# Substitutions in a nanobody against a DUF4142 protein

The target is a DUF4142 domain-containing protein from Asticcacaulis.

Target sequence: MFMSPHNLTALLSNALPFPAAHKFNRSLTGAQFAARASMLNGCAIKLHRLAIERSSRAEVRDYARQMAEAHIWTAEALLTSVQSTHLHVELYQQPDDRHHRRLEALNLVALPDFDYDYIDAQNRLYMELIVLSEQYIETGADKALAFFATNTLSYLSHHLQQFAPLAGADCQ

Starting nanobody, numbered sequentially along the chain: QVQLVESGGGLVRTGGSLRLSCAASGSISGIGGFKWYRQAPGLQREWIATIPRYGPIFYASSVEGRFTGSRENEETVYLYLNNLEPEDTAVYYCEVRDSESFESYWGQGTQVTVSS

This is the structural model for those sequences.
Amino acid sequence: MFMSPHNLTALLSNALPFPAAHKFNRSLTGAQFAARASMLNGCAIKLHRLAIERSSRAEVRDYARQMAEAHIWTAEALLTSVQSTHLHVELYQQPDDRHHRRLEALNLVALPDFDYDYIDAQNRLYMELIVLSEQYIETGADKALAFFATNTLSYLSHHLQQFAPLAGADCQ
Amino acid sequence: QVQLVESGGGLVRTGGSLRLSCAASGSISGIGGFKWYRQAPGLQREWIATIPRYGPIFYASSVEGRFTGSRENEETVYLYLNNLEPEDTAVYYCEVRDSESFESYWGQGTQVTVSS
């Protein structure tokens, strides 16, 4: 009858995915922001593609399709924003080791739990992008990248509220 | 094969507003979004906005806060140009890219002229 306990409550009530001390004590260069945003966006694409293949619920697959498409376009917008600056940065979309292991673990989750763990993984990833974007908006020097970060922050913050119904209901 | 038609350009005074539209026709099922560009005489084409089917709308810093993109439906997008300045005088183009072939399709453009 209840929402699955697959960390949804922990995501909503307990903490941001980044330690506060890290967030408050460090400025980001445009290159650092762009590289990390590109990697996290690539992780999002892979995550949503996994749900397209694994979820047994059509509404979850449809959601994941839309989100994968949104992140593909976000990756292109990031590249365009970098190109409007004088920054020299390589934009890799490959997950780092930590995110790769998270994706592999999600791929092994049994189907009754998959949708909950998928939304939990998405929400953790989106919190990473939100914190990264907030940090760059506060401390960053490149106007084009700050606007990119602002639009990303606004979009993802809105989206966190919409995820609970898809994670959710164990109710029939 | 996709055809694009931009419209809504014209002559306006400084501080004025226009609404541009881009309408796609043909094989539009593979269109994931629209991009707006502009080209002033003697200058390179400048990206100004990206309007994906899903996700946030992105703007060039030169137009952020003044221009607003919106989605009407899967085949039509708008670009609202507010607080226009003479520097905004250009031919405005839309582009779509097929999500499978990555082929780009362009419209013929619509002229925007901002007088002082």
């Amino acid at each position: 009858m209840f929402m699955s306990p697959h960390n949804l409550t922990a995501l909503l009530s307990n903490a941001l995915p980044f330690p506060a001390a890290h967030k408050f004590n460090r400025s980001l260069t445009g290159a650092q922001f762009a590289a990390r945003a590109s990697m996290l966006n690539g992780c999002a694409i892979k995550l949503h593609r996994l749900a397209i293949e694994r979820s047994s619920r059509a509404e979850v697959r449809d959601y994941a399709r839309q989100m994968a498409e949104a992140h593909i376009w976000t990756a292109e917008a990031l590249l365009t924003s970098v190109q409007s600056t004088h920054l020299h940065v390589e934009l890799y979309q490959q997950p780092d080791d930590r995110h790769h292991r998270r994706l592999e673990a999600l791929n092994l989750v049994a189907l009754p739990d998959f949708d909950y763990d998928y939304i939990d993984a998405q929400n953790r990833l989106y919190m990473e992008l939100i914190v990264l974007s907030e940090q760059y908006i506060e401390t960053g020097a490149d106007k084009a990248l700050a606007f990119f970060a602002t639009n990303t922050l606004s979009y993802l913050s809105h989206h966190l509220q919409q995820f609970a119904p898809l994670a959710g209901a164990d109710c029939q | 094969q996709v055809q694009l038609v931009e419209s809504g350009g014209g002559l306006v005074r400084t501080g004025g507003s226009l609404r541009l539209s881009c309408a796609a026709s043909g094989s539009i099922s593979g269109i994931g979004g629209f991009k707006w560009y502009r080209q002033a005489p003697g200058l390179q084409r400048e990206w100004i906005a990206t309007i994906p089917r899903y996700g946030p709308i992105f703007y060039a810093s030169s137009v952020e806060g003044r221009f607003t993109g919106s989605r009407e439906n899967e085949e039509t997008v708008y670009l609202y140009l507010n607080n226009l300045e003479p520097e905004d005088t250009a031919v405005y183009y839309c582009e779509v890219r097929d999500s499978e072939s990555f082929e780009s399709y362009w419209g013929q453009g619509t002229q925007v002229t901002v007088s002082s």

All structures here, and the outcomes judged from their interfaces, are computed rather than measured.

## Trial 1: p.Tyr54Glu and p.Pro56Ile

In the binder's CDR2 loop, Tyr54 rests against target Gln66 and Glu69, and Pro56 against target Tyr155. Might replacing them with glutamate and isoleucine be expected to weaken binding?

Yes, much poorer binding is expected, and the starting design remains the running best. The variant cannot be placed reliably on the target. Glutamate may be repelled by target Glu69, and losing proline may loosen the loop, but these effects cannot be separated.

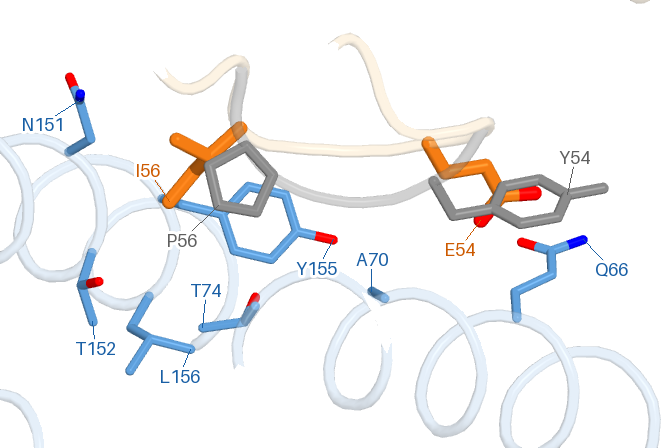
Substitutions p.Tyr54Glu and p.Pro56Ile are overlaid on the earlier pose, with old side chains gray, new ones orange and target residues, including Gln66 and Tyr155, blue. Throughout, dashed lines are the polar contacts of just the one model drawn; the text follows the consensus of the predictions, so the two can differ.

## Trial 2: p.Gly32Ser and p.Pro56Val

Binder Gly32, in CDR1, makes a backbone hydrogen bond to target Trp73, while binder Pro56 meets target Tyr155. Which way does predicted affinity move with serine and valine there?

Downward, so the pair is dropped. The binder sits differently, with Ser32 making a backbone hydrogen bond to target Tyr116 and touching target Asp120, and Val56 grazing target Leu11. Either substitution could have caused the move.

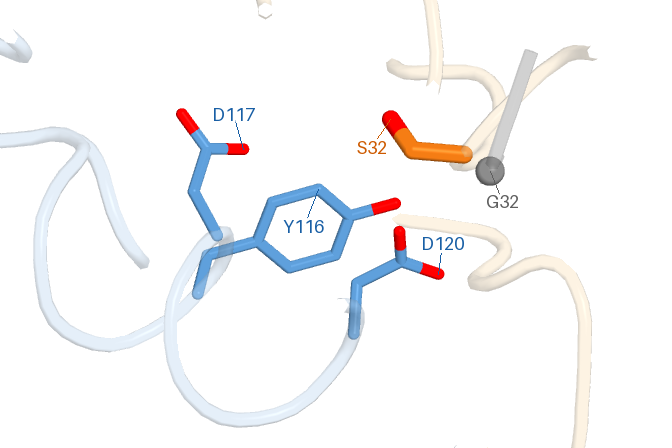
Substitution p.Gly32Ser appears with target Tyr116, Asp117 and Asp120, the old binder overlaid on the new pose.

## Trial 3: p.Gly55Asn and p.Tyr59Ser

In CDR2, Gly55 brushes target Ala70 and Tyr155, and Tyr59 just reaches target Asn151. Would you call asparagine and serine here beneficial, detrimental or neutral?

Strongly detrimental, by prediction, and neither is kept. No dependable binding arrangement emerges. Such light contacts hardly explain the loss, so one or both original residues may matter for the loop's shape.

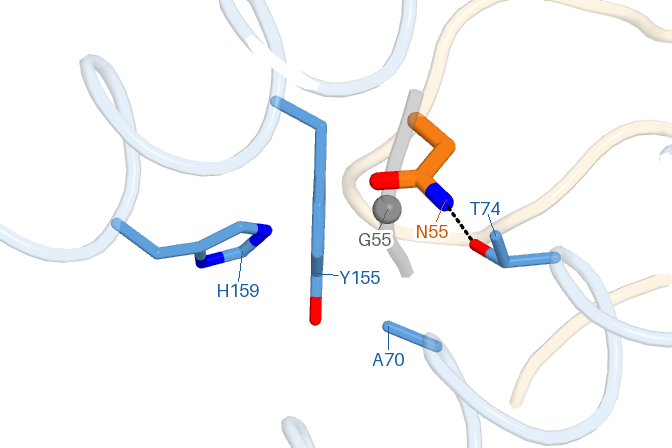
Substitution p.Gly55Asn is shown with target Ala70, Thr74, Tyr155 and His159.

## Trial 4: p.Gly32Ser

Binder Gly32 offers target Trp73 only a backbone hydrogen bond. If serine here were the only difference from the running best, would predicted binding remain the same?

No, it would increase, and this variant becomes the running best. Ser32 keeps the backbone bond, adds another hydrogen bond to target Trp73, and nestles against that residue and target Glu69. A small hydroxyl side chain seems to suit this partly polar spot. The result also implicates p.Pro56Val in the loss in trial 2.

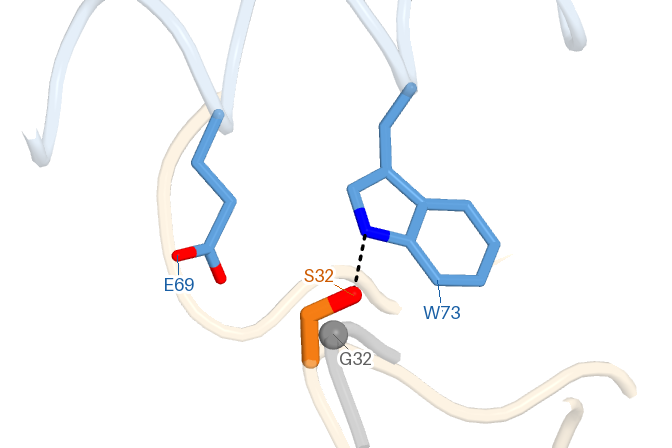
Substitution p.Gly32Ser is shown with target Glu69 and Trp73.

## Trial 5: p.Lys35Arg and p.Gly55Pro

Lys35, in CDR1, lies along target Trp73 and forms a salt bridge with target Glu76, while binder Gly55 skims target Ala70 and Tyr155. If you need a binder at least as good as the running best, does a variant with arginine and proline there clear that bar?

No, it is predicted to fall far short and is set aside. Its placement is uncertain. Arginine keeps the charge, but its broader tip may fit poorly, or proline may forbid a backbone bend that glycine allows.

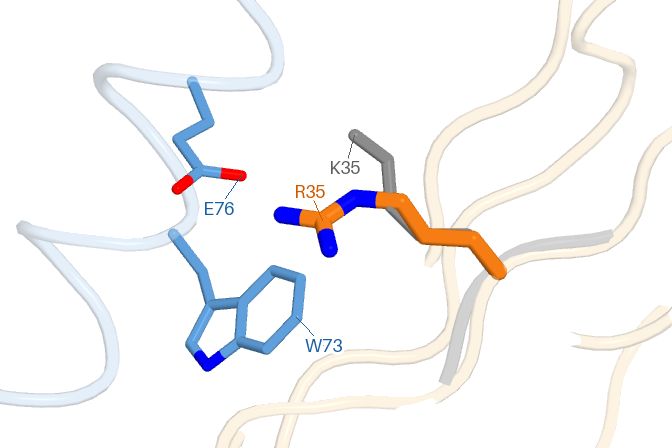
Substitution p.Lys35Arg is overlaid on the earlier pose beside target Trp73 and Glu76.

## Trial 6: p.Tyr54Arg and p.Gly55Pro

Binder Tyr54 leans on target Gln66 and Glu69, and its neighbor Gly55 lightly meets target Ala70 and Tyr155. So if you introduce arginine and proline, does modelled binding go down?

Yes, it drops sharply, and the running best stands. No trustworthy complex is obtained. Arginine could in principle pair with target Glu69, but losing the aromatic ring or stiffening the turn may outweigh any such benefit.

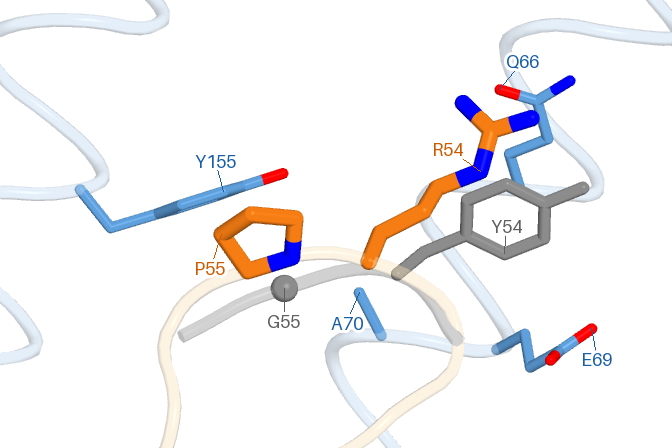
Substitutions p.Tyr54Arg and p.Gly55Pro are overlaid on the earlier pose with target Gln66, Glu69, Ala70 and Tyr155.

## Trial 7: p.Arg53Ser and p.Tyr54Lys

In CDR2, Arg53 forms a salt bridge with target Glu69, and Tyr54 covers target Gln66 and Glu69. Might a variant with serine and lysine there be expected to bind more poorly?

Yes, far poorer binding is expected, so it is discarded. It has no reliable docking position. Moving the positive charge along by one residue apparently cannot replace the original pair. Tyr54 has now been lost in three large setbacks, though never alone.

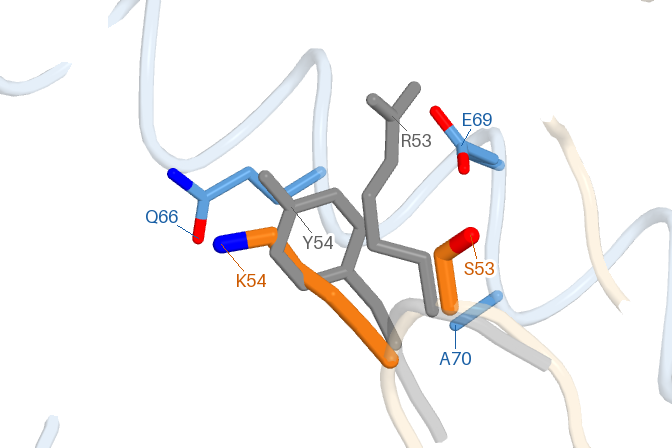
Substitutions p.Arg53Ser and p.Tyr54Lys are overlaid on the earlier pose with target Gln66, Glu69 and Ala70.

## Trial 8: p.Arg53Lys and p.Ser99Gly

Binder Arg53 pairs with target Glu69, whereas Ser99, in CDR3, has no lasting target contact. Which way does predicted affinity move with lysine and glycine in their places?

Upward, and both join Ser32 in the running best. Neither new residue holds onto the target, so the salt bridge is gone. Meanwhile, binder Ser32 trades its packing against target Glu69 for a hydrogen bond to it. Removing arginine may free that glutamate for the serine, although Gly99 could also contribute.

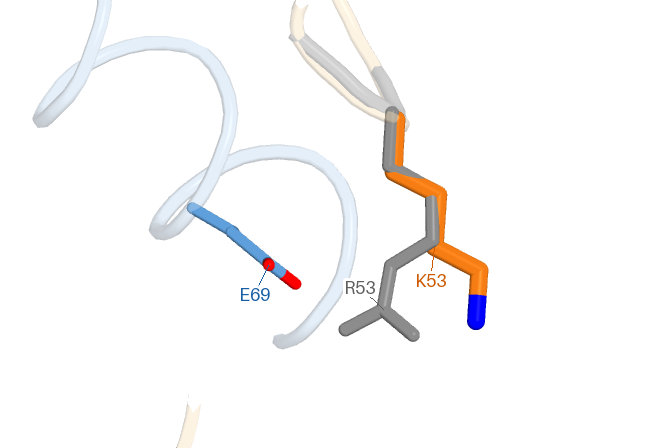
Substitution p.Arg53Lys is shown with target Glu69.

## Trial 9: p.Ile57Gly

Ile57, in CDR2, makes only glancing contact with target Asn151. Is trimming it to glycine beneficial, detrimental or neutral?

It is predicted to be highly detrimental, so isoleucine stays. The binder changes pose, and Gly57 has no persistent target contact. The isoleucine probably supports the loop's shape, holding neighbors such as binder Pro56 and Phe58 where they can meet the target.

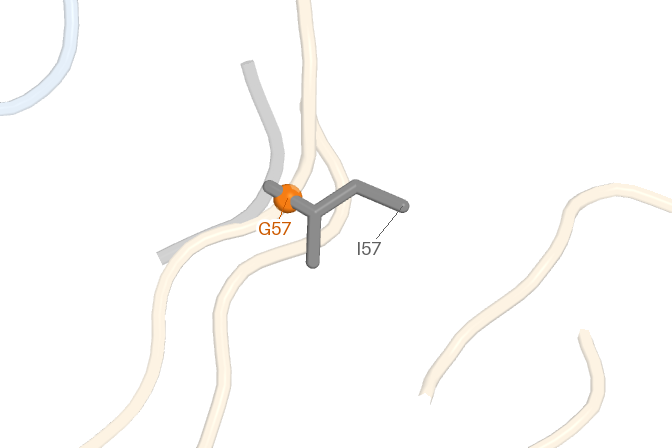
Substitution p.Ile57Gly is shown with the old binder overlaid on the new pose and no target residue near enough to draw.

## Trial 10: p.Lys35His

Binder Lys35 lays its hydrocarbon stem on target Trp73 and offers its charged tip to target Glu76. If histidine here were the only difference from the running best, would computed binding remain the same?

No, it would decrease greatly, and lysine is retained. No convincing bound arrangement remains. Histidine is shorter and mostly uncharged at neutral pH, so it probably cannot do both of lysine's jobs.

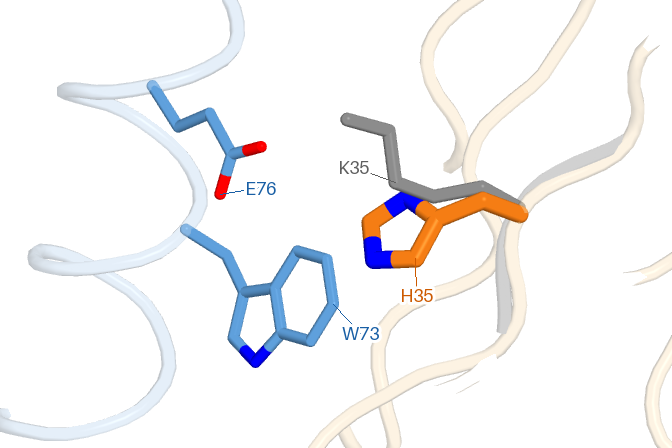
Substitution p.Lys35His is overlaid on the earlier pose beside target Trp73 and Glu76.

## Trial 11: p.Ile31Leu and p.Pro52Tyr

Ile31, in CDR1, grazes target Glu69, and Pro52, in CDR2, presses on target Trp73. Does a variant with leucine and tyrosine there at least match the running best?

No, its predicted binding falls far short, and it is not kept. In an altered pose, Leu31 makes a backbone hydrogen bond to target Arg124, and Tyr52 lies against target Tyr116, Ile119 and Asp120. Tyrosine may be too bulky for the space beside target Trp73, though the leucine's role is not isolated.

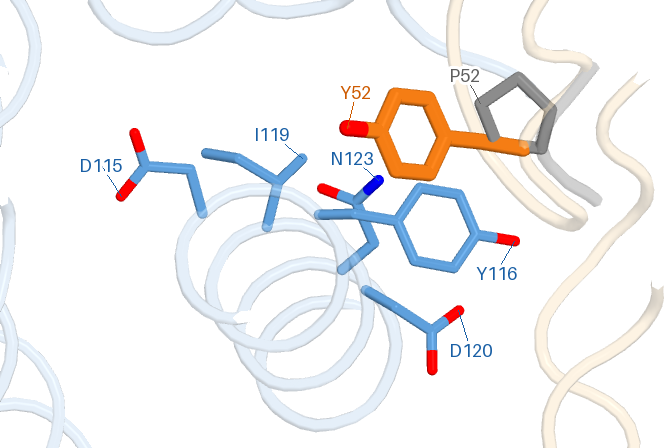
Substitution p.Pro52Tyr appears with target Tyr116, Ile119 and Asp120, the old binder overlaid on the new pose.

## Trial 12: p.Gly30Ser and p.Asp98Glu

Neither Gly30 in CDR1 nor Asp98 in CDR3 touches the target consistently. So if you introduce serine and glutamate, does modelled binding go down?

No, it goes up, and both enter the running best. The new residues also lack stable target contacts, so the contacts do not explain the gain. An effect on loop conformation is possible, from either substitution or both.

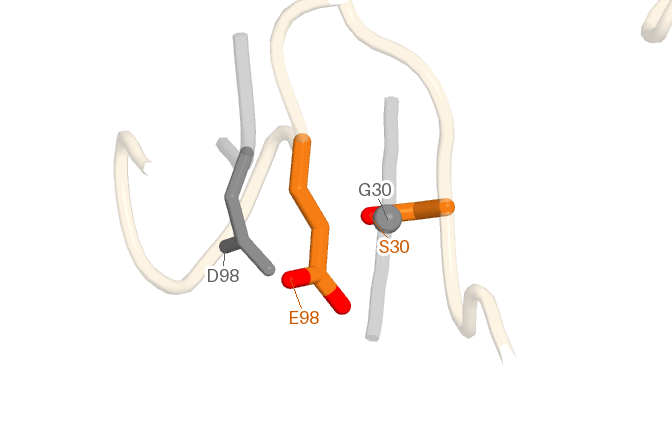
Substitutions p.Gly30Ser and p.Asp98Glu are shown with no target residue near enough to draw.

## Trial 13: p.Gly55Met and p.Arg97Tyr

Binder Gly55 brushes target Ala70 and Tyr155, while Arg97, in CDR3, rests on target Trp73 and forms a salt bridge with target Glu76. Might methionine and tyrosine there be expected to weaken binding?

Yes, much weaker binding is expected, and the pair is rejected. Where the variant sits is unclear. Tyrosine cannot supply arginine's charge, and methionine may crowd the CDR2 turn; either could account for the loss.

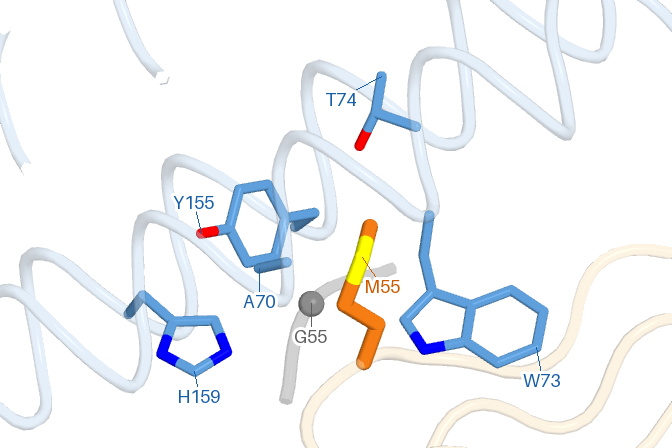
Substitution p.Gly55Met is shown with target Ala70, Trp73, Thr74, Tyr155 and His159.

## Trial 14: p.Ser32Leu and p.Gly55Glu

Binder Ser32 hydrogen-bonds to target Glu69 and Trp73 and sits against the latter, while binder Gly55 skims target Ala70 and Tyr155. Which way does predicted affinity move with leucine and glutamate?

Steeply downward, leaving the running best unchanged. The variant finds no well-defined seat. Leucine removes the hydrogen-bonding hydroxyl and adds bulk, while glutamate may strain the turn, and the blame cannot be divided.

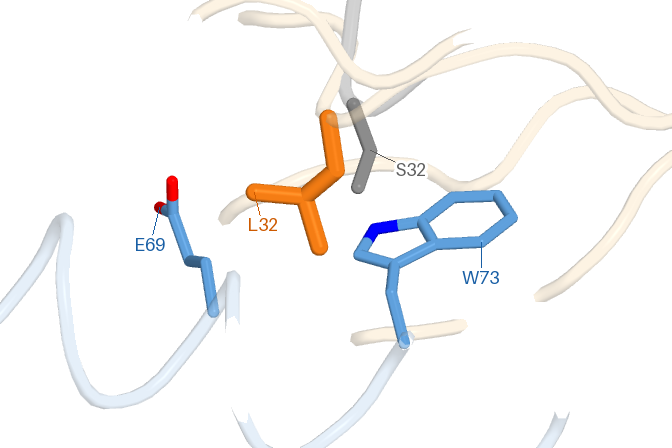
Substitution p.Ser32Leu is shown with target Glu69 and Trp73.

## Trial 15: p.Gly55Asn and p.Pro56Arg

Binder Gly55 lightly touches target Ala70 and Tyr155, and Pro56 now rests on target Asn151 and Tyr155. Are asparagine and arginine here beneficial, detrimental or neutral?

Severely detrimental, by prediction, so neither is carried forward. The binder shifts, leaving Asn55 in faint contact with target Leu16, Ile119 and Ala167, and Arg56 without a regular partner. The glycine-proline pair probably shapes a turn that these replacements cannot reproduce.

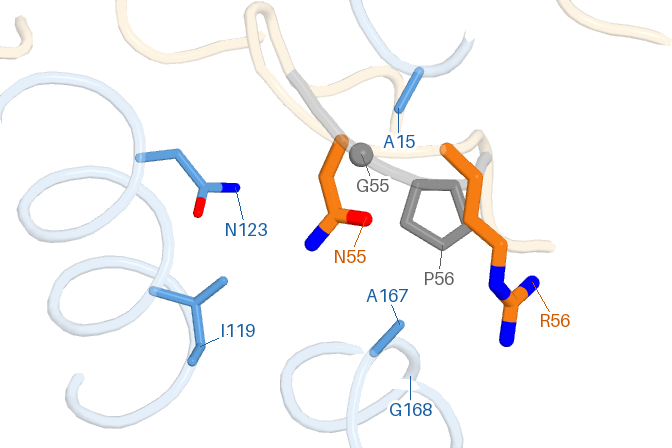
Substitutions p.Gly55Asn and p.Pro56Arg appear with target Ala15, Ile119 and Ala167, the old binder overlaid on the new pose.

## Trial 16: p.Pro56Tyr

The ring of binder Pro56 fits against target Asn151 and Tyr155. If tyrosine here were the only difference from the running best, would predicted binding remain the same?

No, it would decrease greatly, so proline stays. The complex can no longer be modelled with confidence. This lone substitution suggests that proline's compact size or backbone constraint matters more than any aromatic stacking on offer with target Tyr155.

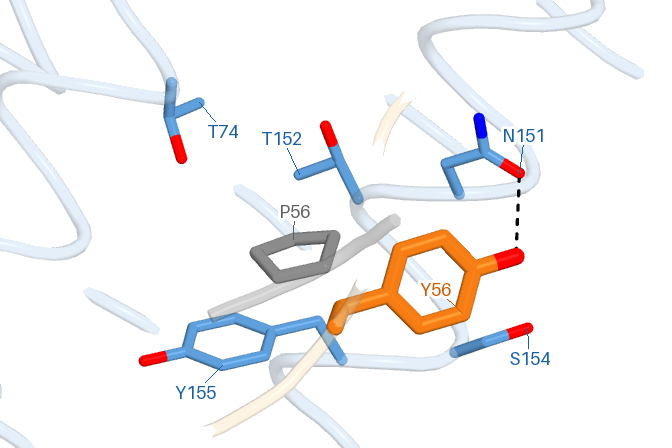
Substitution p.Pro56Tyr is overlaid on the earlier pose with target Thr74, Asn151 and Tyr155.

## The final design and what the predictions favor

The overall best design comes from trial 12 and carries p.Gly30Ser, p.Gly32Ser, p.Arg53Lys, p.Asp98Glu and p.Ser99Gly. It is predicted to bind far better than the starting design, and its interface is modelled with confidence.

Final sequence: QVQLVESGGGLVRTGGSLRLSCAASGSISSISGFKWYRQAPGLQREWIATIPKYGPIFYASSVEGRFTGSRENEETVYLYLNNLEPEDTAVYYCEVREGESFESYWGQGTQVTVSS

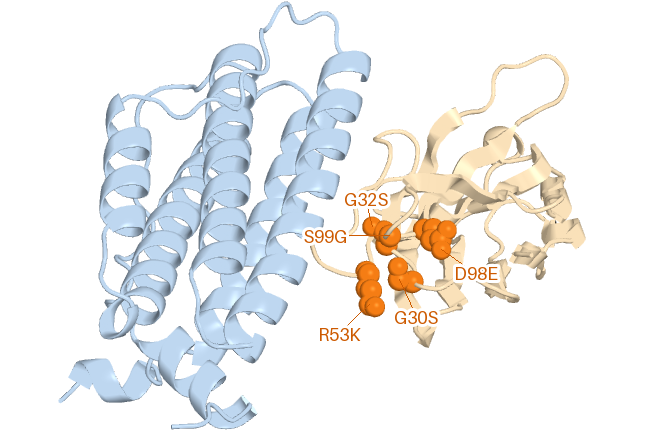
The whole final complex shows the target in pale blue and the binder in pale orange, with side chains that differ from the start as orange spheres.

The predictions favor a binder that surrounds Trp73 on the target's helical surface and satisfies the glutamates beside it. Binder Ser32, Lys35, Thr50, Pro52 and Arg97 all meet that tryptophan. Position 32 does best with a small hydroxyl side chain, which hydrogen-bonds to target Trp73 and Glu69. Long, positive side chains at binder positions 35 and 97 pair with target Glu76, with lysine preferred at 35. The salt bridge from binder position 53 appears dispensable.

The rest of the interface is mostly packing. Binder Tyr54 meets target Gln66, and binder Pro56 meets target Asn151 and Tyr155. The aromatic ring of binder Phe58 spans target Thr74, Ala77, Phe148 and Asn151. From the binder's framework, Trp47 reaches target Thr80, Ser61 reaches target Ala144 and Phe147, and Glu64 also touches that phenylalanine. Phe58 and these framework positions are untested by substitution.

The predictions also favor keeping Pro52, Tyr54, Gly55, Pro56 and Ile57 in CDR2. The evidence is direct for positions 56 and 57, and comes only from paired substitutions for the others. They argue against bulk at binder positions 32, 52 and 56, replacing the glycine at 55, stripping the side chain from 57, and removing the positive charges that face target Glu76.